Designing a minibinder against a cofactor biosynthesis protein

The target is a dinitrogenase iron-molybdenum cofactor biosynthesis domain-containing protein from Eubacteriales, possibly just one domain of it. The binding site spans a strand, several loops and parts of the neighbouring helices.

Target sequence: MNNKIAIASTDGKVVNEHFGRAQHFHIFEIGKGGYRHLESRTVSACCHSQGHNHEAFDKVAKALRDCRAIIVAKIGEGASTYLESKGFLVFEAPYLIDGVMKKIIEDNLLEGGA

Starting 73-residue minibinder: MEKIKEEFEKVKNSEDIEKEFDKFRDKYMLGEVFSEIIEELLKEDEKLLYDILNLAGELAKERGKGRYGIIFN

A model of the two together, with the target as the first chain:
């Protein structure tokens, strides 16, 4: 059903960005026999404009609303709790994107909420 | 490379592994630095790479703060 995954990455190869600093999310889709890259999305990382983080988190959540999961190198408790409250699976998985995607598929990790 | 291995051993031998690994992650496991380190470790010390990654995954699972860790076996 929902098989899209957003990955915070500067290079489209490595999960290497902290959620709070990520400006580029690469969107992947899991299908029969593997995964494919769909597109890249840019989101403004305005960390200091509001003084409160929920507005910034919500901006990212809305930009990624069609995704089941968000994968980052590192994320703070406030942000991860907020994203989970919006229905996302949040993975902290710093490694090669290919390796992370294969593990998700192999272990069926998107079914973790069920 | 030799420095990364030494610092990782210090983390594993510390009294507060989670706190010291958090510093290690900030130094070596974010941004373009991490992309370069992965390339080097895959060529030169793959076991060290997986030891580092799996510590990250285990600690993420233990924190349980609305986030999941991944273990690469």
């Amino acid at each position: 059903m929902n098989n899209k995954i957003a990955i915070a990455s500067t290079d489209g190869k490595v999960v290497n960005e902290h959620f709070g600093r990520a400006q580029h999310f690469h969107i992947f889709e899991i299908g029969k026999g593997g995964y494919r890259h769909l597109e890249s999305r840019t989101v403004s990382a305005c960390c200091h404009s509001q003084g409160h983080n929920h507005e910034a988190f919500d901006k990212v959540a809305k930009a990624l609303r069609d995704c089941r999961a968000i994968i980052v190198a590192k994320i703070g408790e406030g942000a991860s709790t907020y994203l989970e409250s919006k229905g996302f699976l949040v993975f902290e998985a710093p490694y090669l994107i290919d390796g992370v995607m294969k593990k998700i598929i192999e272990d069926n990790l998107l079914e973790g909420g069920a | 490379m030799e420095k990364i291995k030494e610092e990782f051993e210090k983390v594993k031998n510390s009294e507060d592994i989670e706190k010291e690994f958090d510093k290690f992650r900030d130094k070596y496991m974010l941004g373009e630095v991490f992309s370069e380190i992965i390339e080097e470790l895959l060529k030169e010390d793959e076991k060290l790479l997986y030891d580092i990654l799996n510590l990250a995954g285990e600690l993420a699972k233990e924190r349980g703060k609305g986030r999941y860790g991944i273990i690469f076996n």

All structures and binding changes here are computed by a model, not measured. Residues belong to the binder unless marked as the target's.

1. Do D26E, L30M, L53F and A56V weaken or strengthen binding? D26 forms a salt bridge with target K74, while L30 meets target H18, L53 meets target Y95 and A56 grazes target P94. Predicted binding holds steady, so the starting design stays. E26 switches to target R21, M30 moves to target A73 and K74, and F53 and V56 pack around target P94. Losses elsewhere may offset the added packing.

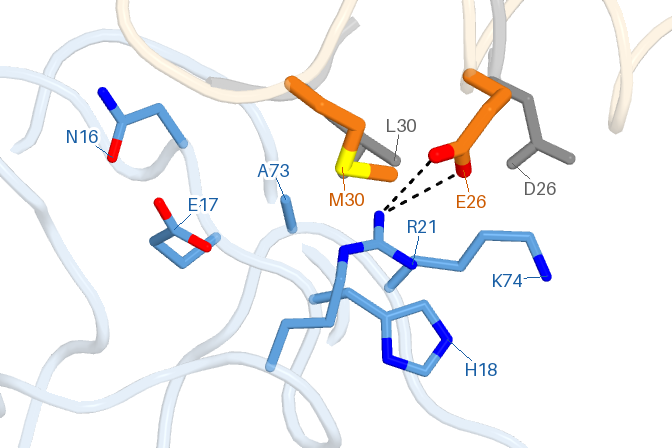
L30M and D26E near target H18, R21 and K74, with old side chains gray, new ones orange and target residues blue. Here and below, any dashes link polar atoms that lie close in one sampled model; some don't hold up in repeat predictions, and the text doesn't count them.

2. How does binding fare with E32I, F34K, R63Y and G66A? E32 hydrogen-bonds to target T10, F34 nestles among target V14, N16, P94 and Y95, and the other two make only glancing contact. Predicted binding is greatly impaired, and the candidate cannot be placed reliably. A charge in F34's largely nonpolar niche is one possible cause.

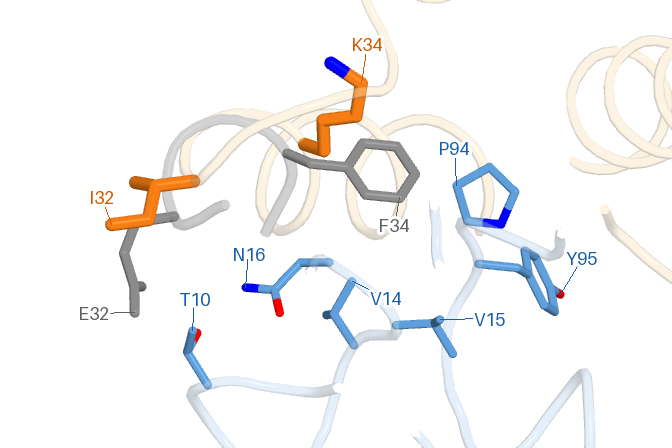
F34K and E32I near target T10, V14 and Y95.

3. Should S35E, L42K, K65D and F72Y go forward? S35 hydrogen-bonds to target D11 and N16, L42 grazes target Y95 and L96, K65 contacts target E77 and S80, and F72 lies against target Y95 and V100. Yes; they are predicted to boost binding, making this the best design so far. E35 loses those hydrogen bonds, K42 stays peripheral, D65 keeps the same partners, and Y72 meets target Y95 and K103. This candidate alone cannot show which mutation helps.

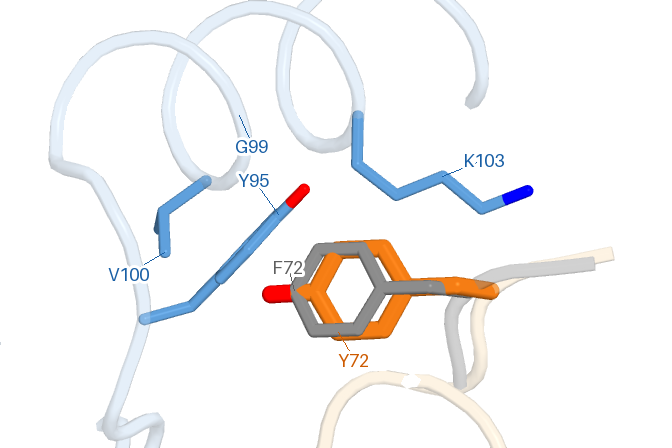
F72Y beside target Y95, V100 and K103.

4. Does Y72L, replacing the loop tyrosine against target Y95 and K103, weaken or strengthen binding? It weakens predicted binding sharply. Leucine keeps only the target Y95 contact, perhaps because it is too short to span both residues.

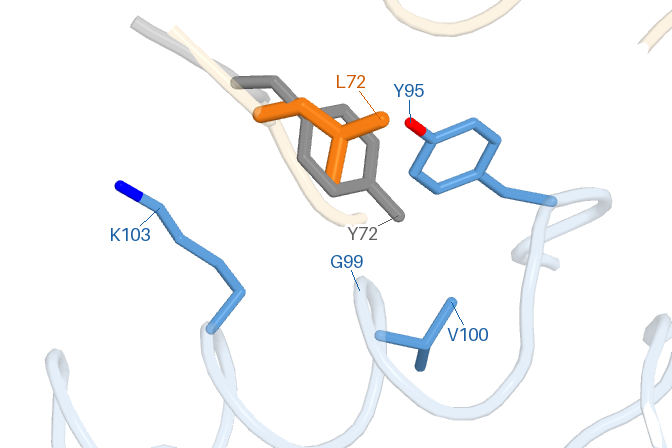
Y72L beside target Y95 and K103.

5. What is the outcome of M29L, L30H, G31E and Y68F? Among these loop residues, M29 touches target P94, L30 touches target K74, G31's backbone bonds to target N16, and Y68 pairs with the target strand at V90 and E92. Modelled binding is severely impaired, with no dependable arrangement of the complex. Losing glycine's flexibility could distort its loop, but any of the four may contribute.

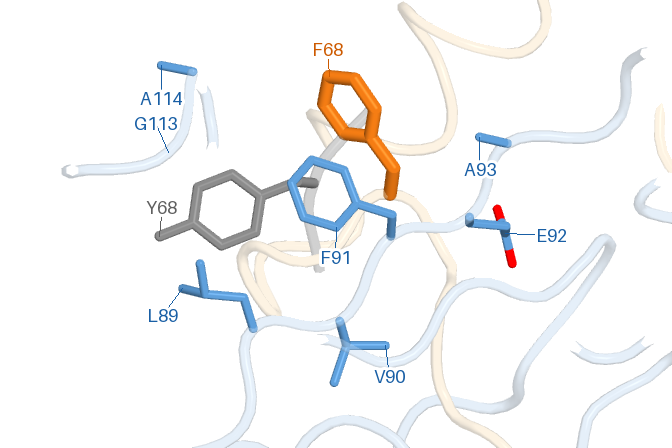
Y68F, overlaid on the earlier design's pose, along target L89 to A93.

6. Should F34S be adopted, where the third helix meets target V14, N16, P94 and Y95? No; it is expected to undermine binding badly. Serine only brushes target V14 and N16, and Y50 loses its hydrogen bond to target Y95. The ring probably fills a space that a small polar group cannot.

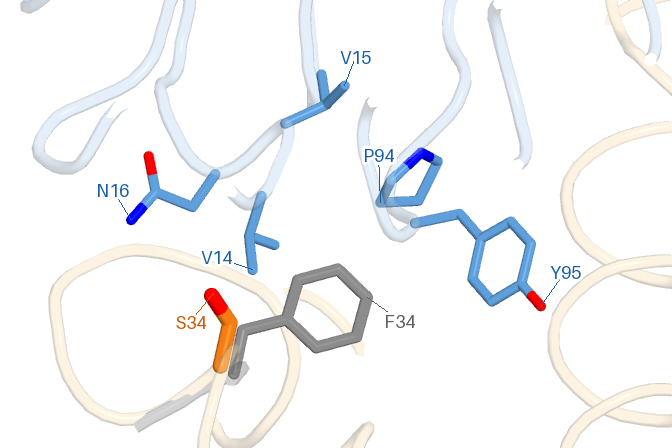
F34S among target V14, N16, P94 and Y95.

7. Does M29Q, at the loop residue resting on target P94, weaken or strengthen binding? Predicted binding weakens greatly, leaving no trustworthy placement to inspect. Glutamine is similar in size but polar, which suggests that this contact with proline needs a nonpolar partner.

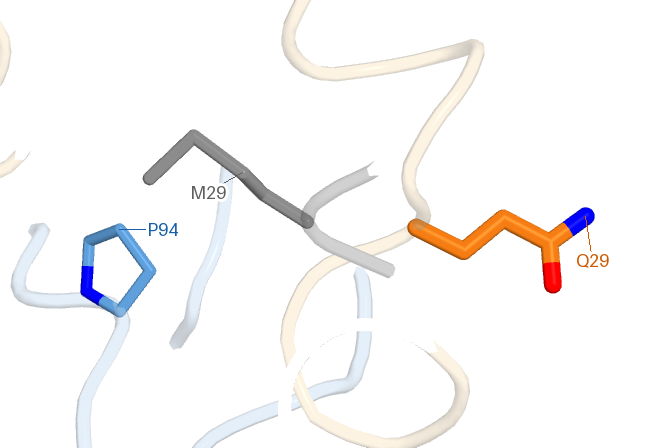
M29Q, overlaid on the earlier design's pose, beside target P94.

8. How does binding respond to R25F, I38Y, D65P and Y72F? R25 contacts target K74 and E92, I38 meets target Y95 and L96, D65 meets target E77 and S80, and Y72 spans target Y95 and K103. Computed binding is heavily impaired. F25 lacks the salt bridge to target E92, P65 makes little contact, Y38 keeps the same partners, and F72 trades target K103 for V100. Several of these changes could share the blame.

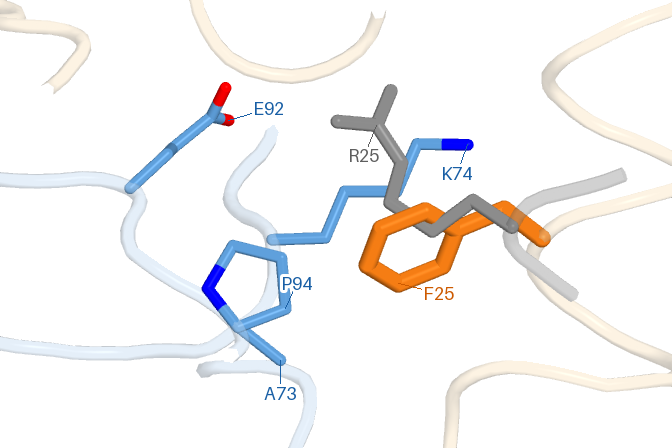
R25F near target A73, K74, E92 and P94.

9. Should R25A be taken up, removing a second-helix side chain that leans on target K74 and forms a salt bridge with target E92? It is optional; predicted binding is about the same, and the best design so far keeps arginine. Alanine hardly reaches target K74, but D22 gains a backbone hydrogen bond with it, which may compensate.

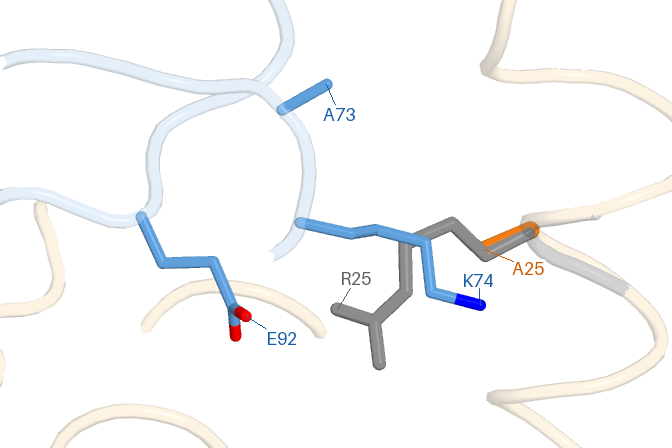
R25A near target K74 and E92.

10. Does Y72F alone, at the contact with target Y95 and K103, weaken or strengthen binding? It weakens modelled binding greatly. The ring keeps target Y95 but shifts from target K103 to V100. Phenylalanine and leucine both lack tyrosine's hydroxyl, so that polar tip probably matters here.

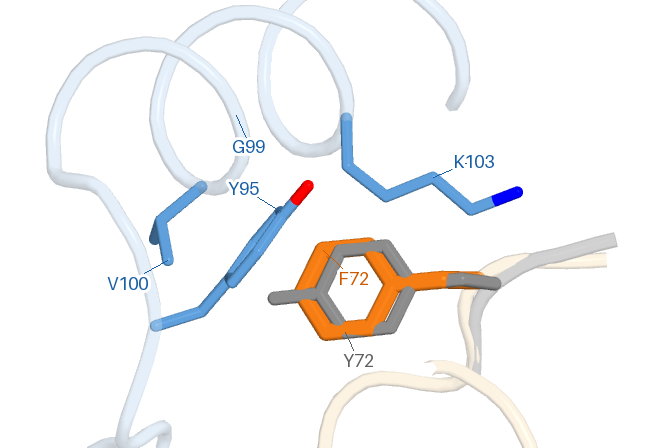
Y72F beside target Y95, V100 and K103.

11. What follows from L49I, at a fourth-helix residue that just skims target Y95? Predicted binding is impaired. Isoleucine skims it too, so the local contacts do not explain the result. Its branching near the backbone may suit the helix less well.

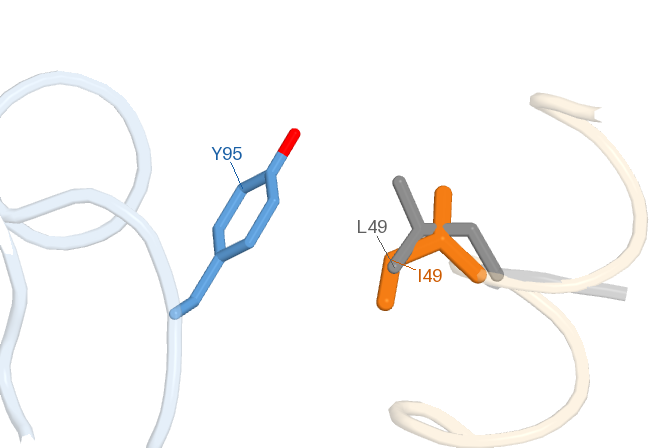
L49I beside target Y95.

12. Should I38Y go forward by itself, where the third helix presses on target Y95 and L96? No; it is predicted to undermine binding severely. Tyrosine keeps both partners, but contacts elsewhere with target K74, S80 and P94 are lost. Its bulk may nudge the binder out of position.

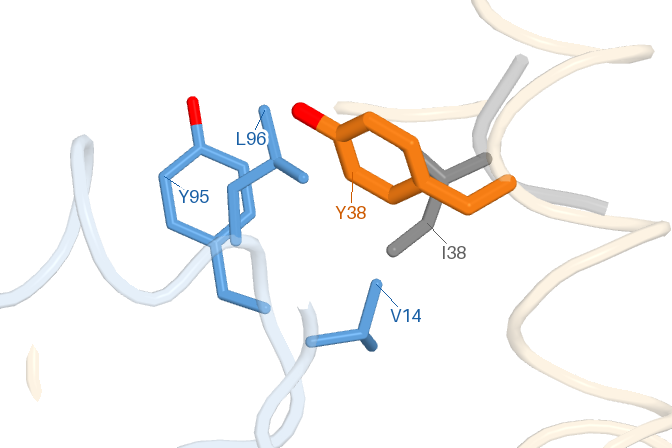
I38Y near target V14, Y95 and L96.

13. Does R25K, at the arginine contacting target K74 and E92, weaken or strengthen binding? It strengthens predicted binding and joins the best design so far. Lysine keeps both contacts and hydrogen-bonds to the backbone of target A73, while R63 gains a bond to the backbone of target I75. Since alanine matched arginine, the gain probably reflects lysine's fit more than its charge alone. Y72 loses touch with target K103, so that contact cannot fully explain tyrosine's advantage.

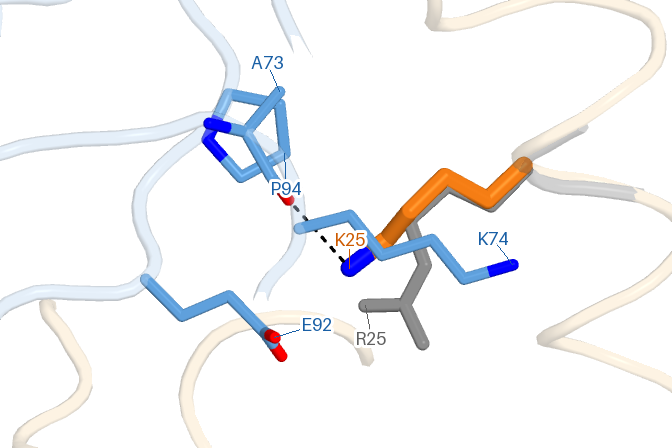
R25K near target A73, K74 and E92.

14. How does binding fare with R63K? This fourth-helix arginine bonds to the backbone of target I75, touches target G76 and forms a salt bridge with target E92. Modelled binding improves, and the mutation is kept. Lysine has no lasting contact with the target, but R67 takes over the bond to target I75. The two arginines may have been competing for one spot.

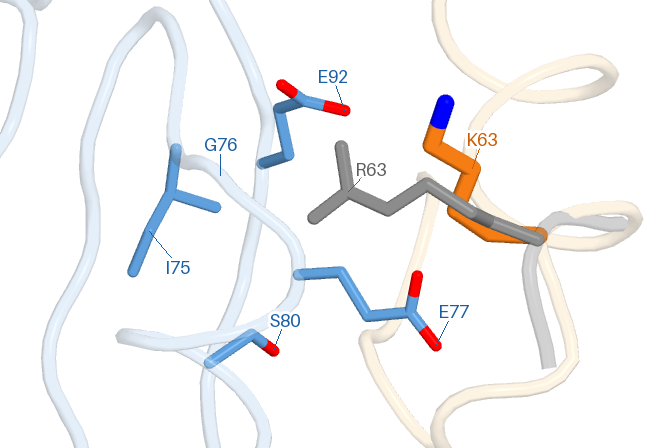
R63K near target I75, G76 and E92.

15. Should D22N be included, at a second-helix salt bridge with target K74? It is optional; computed binding is essentially unaffected, and aspartate stays. Asparagine scarcely contacts target K74, but D26 also pairs with that lysine and may suffice.

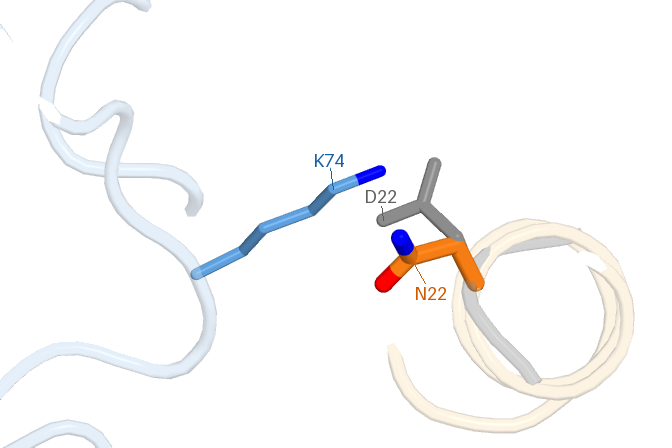
D22N beside target K74.

16. Does R67H weaken or strengthen binding? This loop arginine bonds to the backbone of target I75 and forms a salt bridge with target E92. Predicted binding weakens, so arginine stays. Histidine hydrogen-bonds to target S80 and E92, and K63 picks up the salt bridge. A shorter, mostly neutral side chain probably cannot link target I75 and E92 as arginine does.

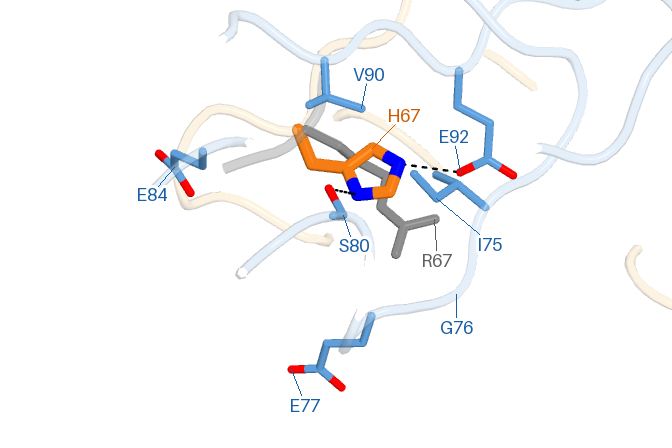
R67H near target I75, S80 and E92.

The best design overall is candidate 14, which carries R25K, S35E, L42K, R63K, K65D and F72Y. It is predicted to bind far better than the start, and its interface is modelled with confidence.

Final sequence: MEKIKEEFEKVKNSEDIEKEFDKFKDKYMLGEVFEEIIEELKKEDEKLLYDILNLAGELAKEKGDGRYGIIYN

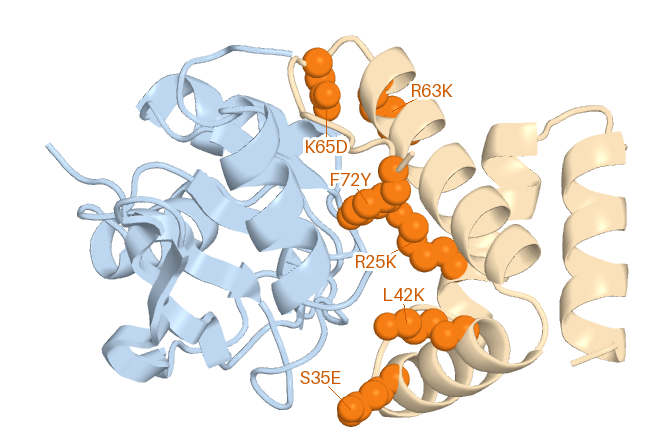
The final complex, with the target pale blue, the binder pale orange and side chains that differ from the start as orange spheres.

What does this target want from a binder? The predictions favor close nonpolar packing around target P94, Y95 and L96, supplied by methionine at 29, phenylalanine at 34 and isoleucine at 38, with tyrosine at 72 also against target Y95. Beside target A73 to I75 and E92, they favor lysine at 25 and arginine at 67, with lysine preferred to another arginine at 63. The backbone hydrogen bonds of G31 and Y68 appear in both the starting and final designs, though neither position is tested alone.

The predictions argue against polar replacements at 29 or 34, a bulky ring at 38, isoleucine at 49, histidine at 67, and leucine or phenylalanine at 72. They are more forgiving about salt bridges, since those at 22, 25 and 63 can each be given up without an evident cost in predicted binding.